# A nanobody against the strand face of an ATP synthase subunit domain

A phenylalanine sits on one of this target's strands, with methionines and other hydrophobic side chains nearby and charged residues around them. The target is a bacterial protein containing the N-terminal domain of the ATP synthase F1 delta/epsilon subunit, and the binder is a 121-residue nanobody. Every structure and binding outcome here comes from computer prediction, not experiment.

Target sequence: MGMKVKIVSPSKKIFEGEAVSLLVNTEVGETEILEKHAKLMAIIKGKIKIKEQNGNENIFELKDKKGLIQVDNQEITIFVM

Starting nanobody: QVQLQESGGGLVQAGGSLRLSCAASGRTFSIYVFGWFRQAPGTEREFVAAINWRSGFTYYADSVKGRFTISIDKAKNTVYLQMNSLKPEDTAVYYCAAIGLEGSDSYTWYWGQGTQVTVSS

This is the structural model for those sequences.
């Protein structure tokens, strides 16, 4: 029913869950990813905002780090650098 | 567990071309993504291009789109960066990078030592 989202760092899994929307910041600016978004691989920075079906919102800050986001067929993985 | 070795850097005139290579060795079956990054003096390391090892899907920074092409040779565990129409602004140390999956929820970023590309006007 939504997108499967995983945020991982070299040392641990930061988040794993389902989302109805994901908001990230790429080179072209703030980018919202919804269900059925096209394939995307991009560098992201700053804030990651995850909205879940139950209305919960989770915000993760990359701070001075960057991440590589990969979006494919409603599966989203963010590899923190 | 994965070692990356770049080659192909050098000095080239603006408008010219170079091809960078990055050979991977070690636990190469775990590689998920190859990429290229670059860093000019006094700047942060910036993304250039990436390719998903399994699917072949590519992504490019806007500043190089249309001029640079990333590709892989799976038999040789090698990623390439073909750089055409080079500009002085492309001058940087170019780093090969890879994401290796270590388990279901763990991964490592591997980095090469870098190769210098200098574009003269």
């Amino acid at each position: 029913m939504g997108m499967k989202v995983k945020i991982v760092s070299p040392s641990k899994k930061i988040f794993e869950g389902e989302a109805v929307s994901l908001l990230v910041n790429t080179e072209v600016g703030e980018t919202e990813i919804l269900e059925k978004h096209a394939k995307l691989m991009a560098i992201i920075k700053g804030k990651i905002k995850i909205k879940e079906q139950n209305g919960n919102e989770n915000i993760f800050e990359l701070k001075d780090k960057k991440g590589l986001i990969q979006v494919d067929n409603q599966e989203i993985t963010i590899f923190v650098m | 567990q994965v070692q990356l070795q770049e080659s192909g850097g050098g000095l080239v005139q603006a408008g010219g071309s170079l091809r960078l290579s990055c050979a991977a060795s070690g636990r190469t079956f775990s590689i998920y993504v190859f990429g290229w990054f670059r860093q000019a003096p006094g700047t942060e390391r910036e993304f250039v291009a990436a390719i998903n090892w399994r699917s072949g899907f590519t992504y490019y920074a806007d500043s190089v789109k249309g001029r640079f092409t990333i590709s892989i040779d799976k038999a040789k565990n090698t990623v390439y960066l073909q750089m055409n129409s080079l500009k002085p602004e492309d001058t940087a140390v170019y780093y090969c990078a890879a994401i290796g999956l270590e388990g279901s929820d763990s991964y490592t970023w591997y980095w090469g030592q870098g190769t210098q590309v200098t574009v003269s006007s």

Numbering is sequential along each chain, with no antibody scheme, and residues belong to the nanobody unless marked as the target's. Each mutant is built on the current lead and compared with it, and its mutations are dropped unless it takes over. They come in threes, so individual effects can only be inferred.

## The CDR2 and CDR3 patches

The first mutant has tryptophan in place of both Phe57 and Leu101, and phenylalanine in place of Trp109. It is a poorer predicted binder, with no reliable pose. In the starting design, Phe57 of CDR2 rests on target Lys39, Leu40 and Met41, while Trp109 of CDR3 covers target Leu68 and Met81. Changes in bulk may upset this fit.

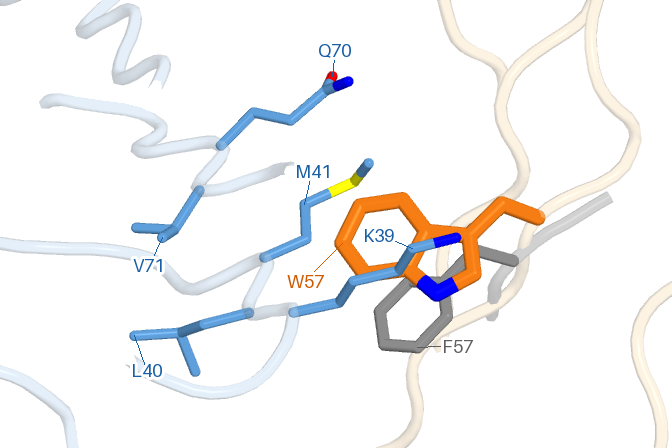
Tryptophan in place of Phe57 near target Lys39, Leu40 and Met41, with the old side chain gray, the new one orange and the target's residues blue. Dashes in these pictures mark polar contacts in a single prediction; only those that persist from model to model count as bonds in the text.

Threonine in place of Ala50, histidine in place of Tyr107 and phenylalanine in place of Trp109 are together predicted to be deleterious. Again no pose is trustworthy. Tyr107 normally lies against target Val8, Ser9, Pro10 and Phe79 and hydrogen-bonds to the target backbone, a role the shorter histidine may fill poorly.

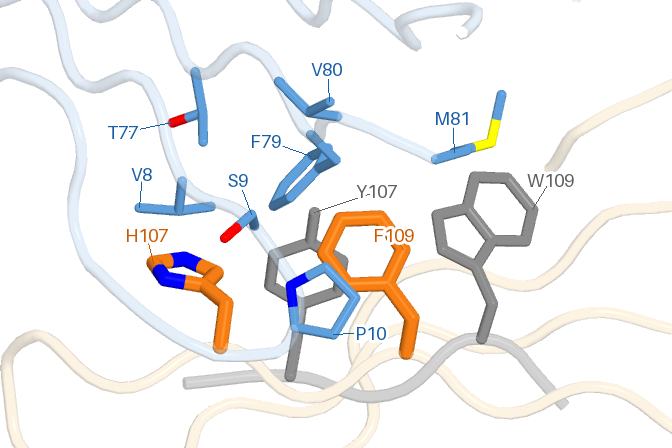
Histidine in place of Tyr107 and phenylalanine in place of Trp109, with target Val8, Pro10, Phe79 and Met81.

With leucine in place of Phe57, alanine in place of Tyr59 and asparagine in place of Ser106, the nanobody outperforms in silico and becomes the current lead. Leu57 keeps target Lys39 and Leu40, and Ala59 adds target Ile43 to the Met41 and Ala42 that tyrosine touched. Asn106 makes no steady contact. The pose shifts, perhaps because smaller side chains let CDR2 settle differently. Framework Phe47 reaches target Met81, Lys65 forms a salt bridge with target Glu27, and Trp109 moves from target Leu68 to Pro10.

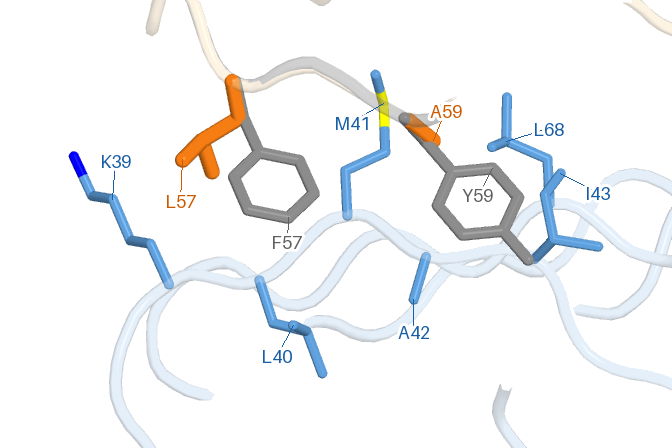
Alanine in place of Tyr59 and leucine in place of Phe57 along target Lys39 to Ile43, with the old binder laid onto the new pose.

## CDR1 and the neighbouring loops

Glutamine in place of Tyr32, tyrosine in place of Ala59 and glycine in place of Ser104 give a poorer predicted binder. Gln32 in CDR1 abandons target Gln70 and Phe79, and Gly104 loses a backbone hydrogen bond with target Lys6. The recently gained contacts of Phe47 and Lys65 also vanish, suggesting that the restored tyrosine works against the shifted pose.

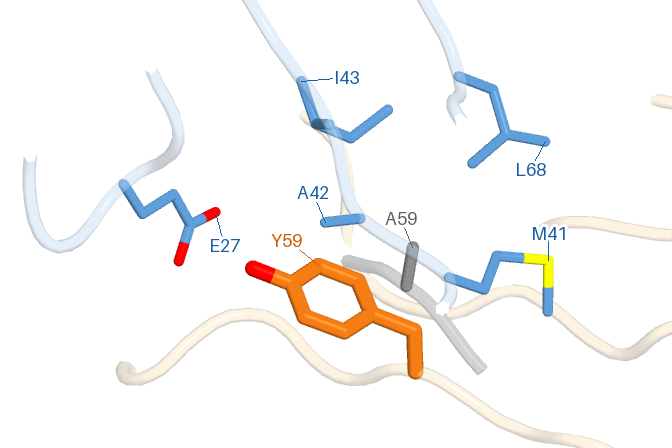
Tyrosine in place of Ala59, with target Glu27, Met41, Ala42 and Ile43.

The next mutant carries valine in place of Ile31, lysine in place of Tyr32 and phenylalanine in place of Leu57, and it underperforms in silico. Position 31 stays clear of the target, and Phe57 adds nothing to leucine's contacts. Lys32 leaves target Phe79 and only grazes Gln70, while CDR3 loses its links to target Lys6 and Lys13.

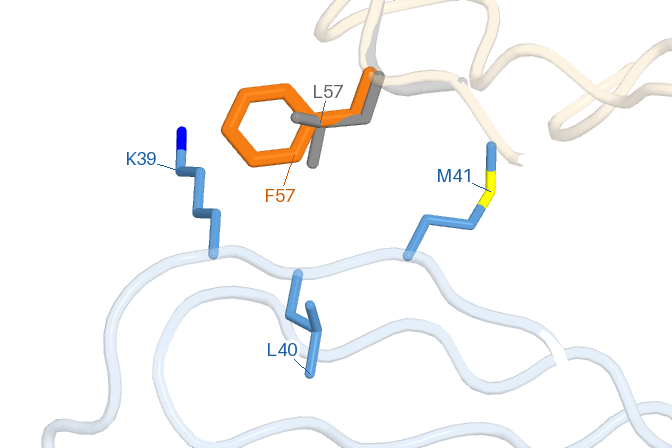
Phenylalanine in place of Leu57, beside target Lys39, Leu40 and Met41.

Combining serine in place of Tyr32, tyrosine in place of Thr58 and lysine in place of Asp105 is predicted to be deleterious. Ser32 hardly reaches target Phe79, and position 58 remains marginal. Lys105 removes a like charge near target Glu16, but it also gives up the salt bridge with target Lys13, which it would be expected to repel.

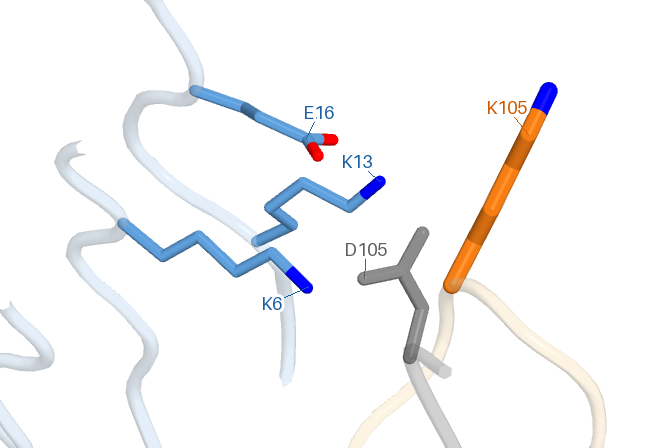
Lysine in place of Asp105, among target Lys6, Lys13 and Glu16.

A mutant with tyrosine in place of Ala59, serine in place of Gly100 and glutamate in place of Trp109 is a poorer predicted binder. Tyr59 hydrogen-bonds to target Glu27, but once more Lys65 loses that partner and Phe47 leaves target Met81. Ser100 finds no partner, and Glu109 surrenders tryptophan's packing on target Pro10 and Phe79.

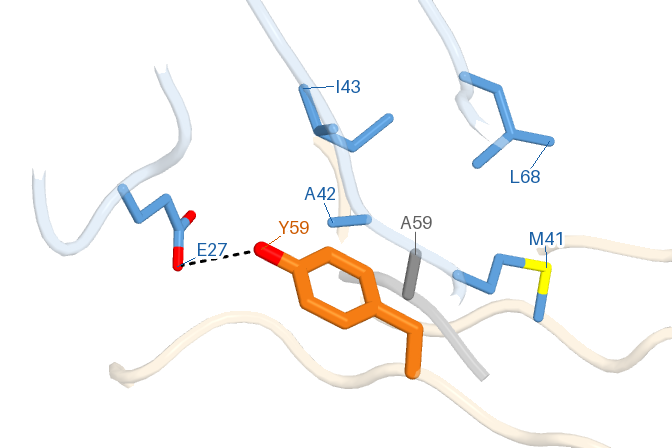
Tyrosine in place of Ala59, near target Glu27 and Met41 to Ile43.

## CDR2 beside target Met41

Glutamate in place of both Ala50 and Leu57, with valine in place of Ser104, is predicted to be strongly deleterious. No dependable pose emerges. Ala50 lies at the edge of target Met41 and Leu68, where a carboxylate would probably shed water without finding a partner.

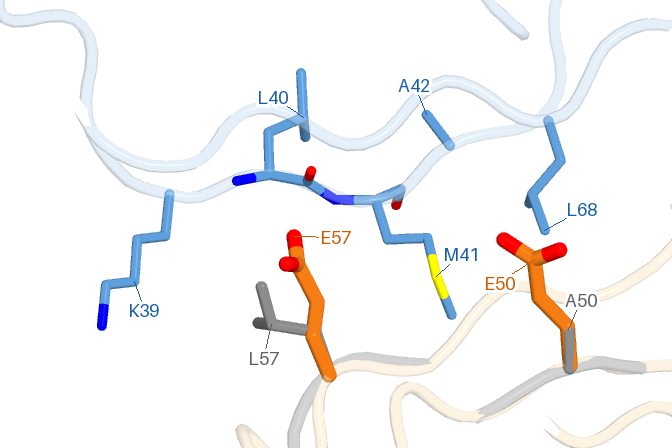
Glutamate in place of Ala50 and Leu57 near target Lys39, Met41 and Leu68, with the mutant laid onto the earlier design's pose.

Leucine in place of Asn52, valine in place of Leu57 and tryptophan in place of Tyr107 make a much poorer predicted binder. Leu52 still touches target Met41, but its hydrocarbon side chain cannot keep the hydrogen bond to target Gln70. The shorter Val57 trades target Lys39 and Leu40 for Met41. Trp107 meets the same target residues as tyrosine, Val8 and Phe79.

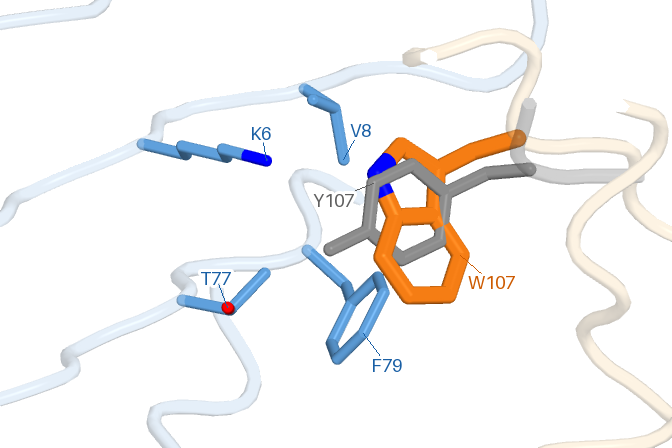
Tryptophan in place of Tyr107, beside target Val8 and Phe79.

With isoleucine in place of Ala50, proline in place of Leu57 and asparagine in place of Ser104, the design underperforms badly in silico. Ile50 does pack against target Met41 and Leu68, but Pro57 loses target Lys39 and Leu40, and Asn104 only brushes target Lys6. Ala59 comes away from target Ala42 and Ile43, so extra bulk or proline's rigid backbone may displace CDR2.

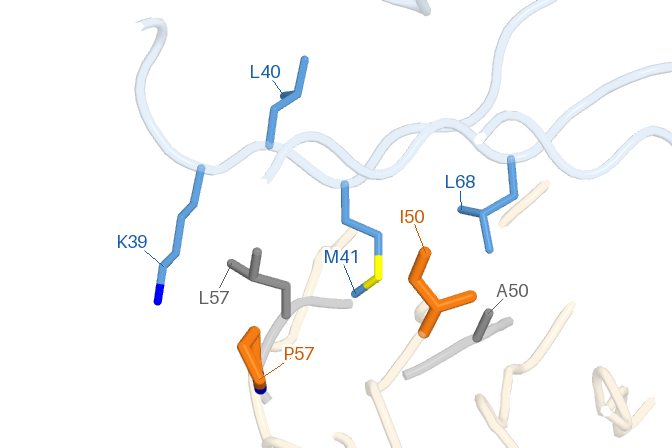
Isoleucine in place of Ala50 and proline in place of Leu57, with target Lys39, Leu40, Met41 and Leu68.

Phenylalanine in place of Tyr32, arginine in place of Leu57 and isoleucine in place of Thr58 also yield a far poorer predicted binder. Phe32 retains tyrosine's contacts, and Ile58 stays peripheral. The likelier cause is Arg57, which sets a positive charge beside target Lys39 and lets go of Leu40. Nearby, Ala59 again loses target Ala42 and Ile43.

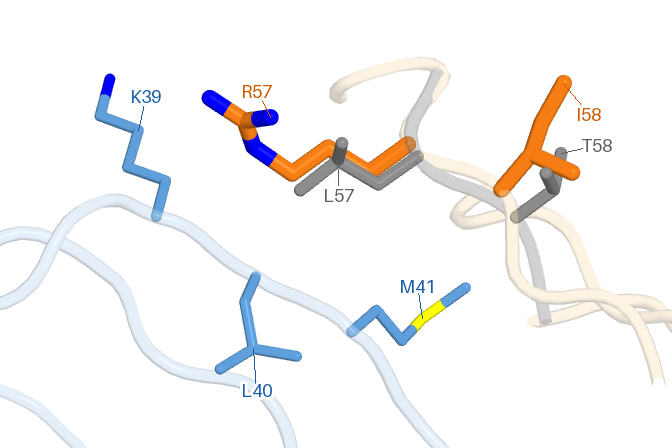
Arginine in place of Leu57 and isoleucine in place of Thr58, beside target Lys39, Leu40 and Met41.

Next come phenylalanine in place of Ile51, leucine in place of Asn52 and isoleucine in place of Trp109, a set predicted to be highly deleterious. Without a credible pose the cause is uncertain. Ile51 scarcely meets the target, but the other mutations remove the side chains that bond to target Gln70 and cover target Pro10 and Phe79.

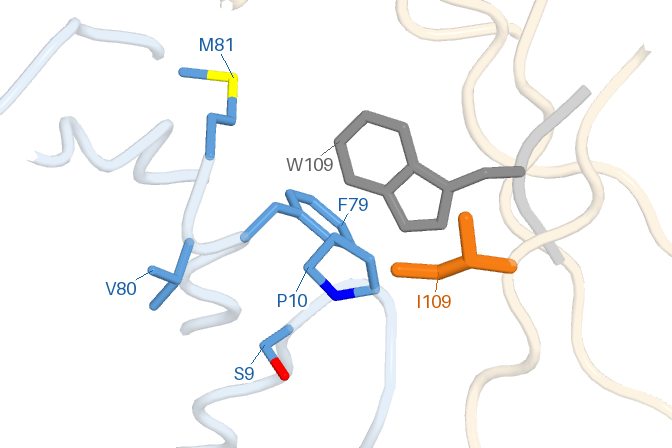
Isoleucine in place of Trp109, near target Pro10, Phe79 and Met81.

Serine in place of Ala50, glutamate in place of Leu57 and aspartate in place of Ser104 underperform by a wide margin in silico. The complex cannot be placed with confidence. Glu57 might seem a natural partner for target Lys39, but leucine's contact there is packing, which a carboxylate probably replaces poorly.

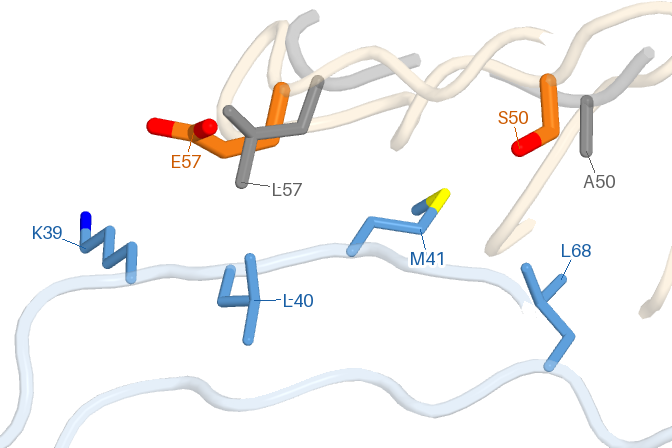
Glutamate in place of Leu57 and serine in place of Ala50, with target Lys39, Leu40, Met41 and Leu68.

## The hydrophobic centre and its rim

Arginine in place of Ser55, phenylalanine in place of Ile99 and lysine in place of Trp109 are predicted to be beneficial, and this mutant becomes the current lead. Arg55 forms a salt bridge with target Asp72, where serine had no lasting contact. Phe99 extends isoleucine's reach from target Phe79 to Leu68 and Met81, perhaps making the large ring at 109 dispensable, since Lys109 only skims the surface. Asp105 and Asn106 gain hydrogen bonds to the target backbone at Lys13 and Pro10, although Tyr32, Ala59 and Ser104 lose contacts.

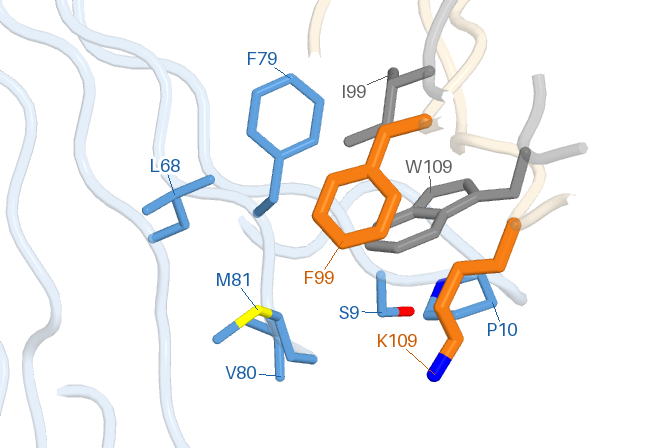
Lysine in place of Trp109 and phenylalanine in place of Ile99, with target Pro10, Leu68, Phe79 and Met81.

Arginine in place of Tyr32, alanine in place of Gly100 and glutamine in place of Asp105 give a far better predicted binder, which takes over as the current lead. Arg32 stays on target Phe79, unlike the glutamine, lysine and serine tried earlier, and Ala100 has no stable contact. Gln105 forfeits the salt bridge with target Lys13 but keeps their backbone hydrogen bond. Elsewhere, Arg54 pairs with target Asp72 and Glu75, and Lys109 settles on target Pro10. These indirect gains may matter, as the mutated residues' own contacts do not explain the improvement.

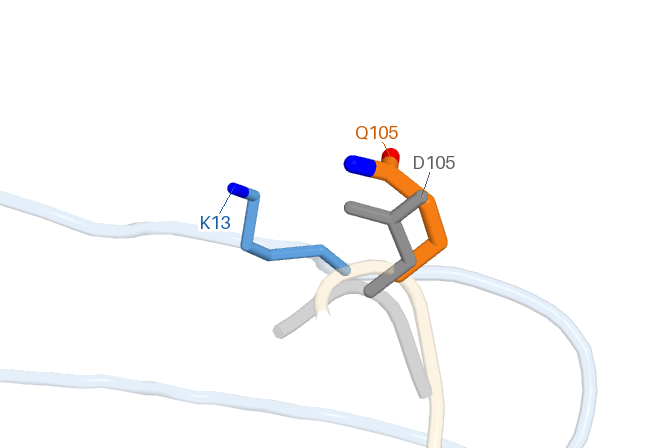
Glutamine in place of Asp105, beside target Lys13.

A mutant with glutamate in place of Leu57, serine in place of Asn106 and asparagine in place of Tyr107 is predicted to be severely deleterious. Like the other Glu57 mutants, it has no reliable pose. In the current lead, Asn106 lies along target Pro10 to Lys12, and Tyr107 packs widely while hydrogen-bonding to the target backbone at Ser9 and Val80. Shorter side chains probably weaken this anchor.

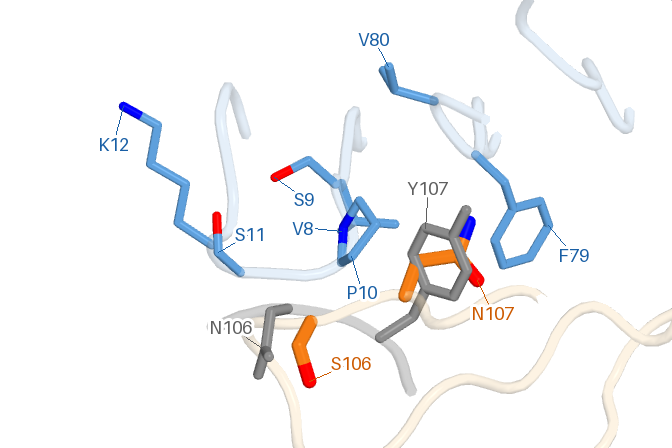
Asparagine in place of Tyr107 and serine in place of Asn106, with target Val8 to Lys12, Phe79 and Val80.

Leucine in place of Ala50, methionine in place of Leu57 and tryptophan in place of Phe99 underperform markedly in silico. Met57 and Trp99 keep their predecessors' partners, but Leu50 switches from target Leu68 to Ile43. Val33, Phe47 and Arg54 lose target Phe79, Met81 and Glu75, respectively, suggesting that the added bulk pries at an already filled interface.

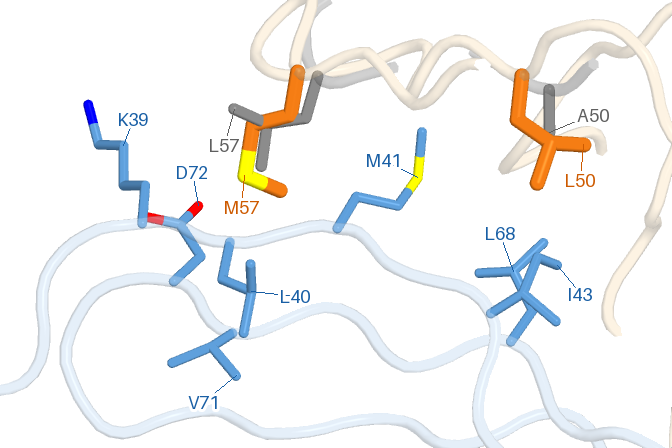
Methionine in place of Leu57 and leucine in place of Ala50, with target Lys39, Leu40, Ile43 and Leu68.

## The whole interface

The best design overall is the mutant that introduced Arg32, Ala100 and Gln105, which also inherits Arg55, Leu57, Ala59, Phe99, Asn106 and Lys109. It is a far better predicted binder than the starting nanobody, with a confidently modelled interface.

Final sequence: QVQLQESGGGLVQAGGSLRLSCAASGRTFSIRVFGWFRQAPGTEREFVAAINWRRGLTAYADSVKGRFTISIDKAKNTVYLQMNSLKPEDTAVYYCAAFALEGSQNYTKYWGQGTQVTVSS

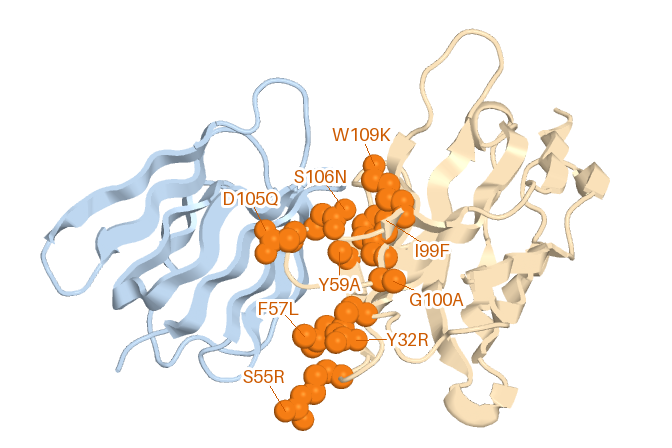
The whole final complex, with the target pale blue, the binder pale orange and side chains that differ from the start as orange spheres.

The predictions favor hydrophobic cover over target Leu68, Phe79 and Met81, supplied by Phe99 with Val33 and Phe47, and a long side chain at 32 that stays on target Phe79. Tyr107 and Asn106 combine packing with hydrogen bonds to the target backbone. Along target Lys39 to Ala42, the preference is for modest size: leucine at 57, alanine at 59 and 50, and asparagine at 52 to bond with target Gln70. At the rim, positive side chains at 54, 55 and 65 suit target Asp72, Glu75 and Glu27, while neutral glutamine serves at 105.

The changes to avoid, although each was tested only alongside others, are larger or polar residues at 50, charged, aromatic or otherwise reshaped side chains at 57, tyrosine at 59, leucine at 52, lysine at 105 and replacements for Tyr107.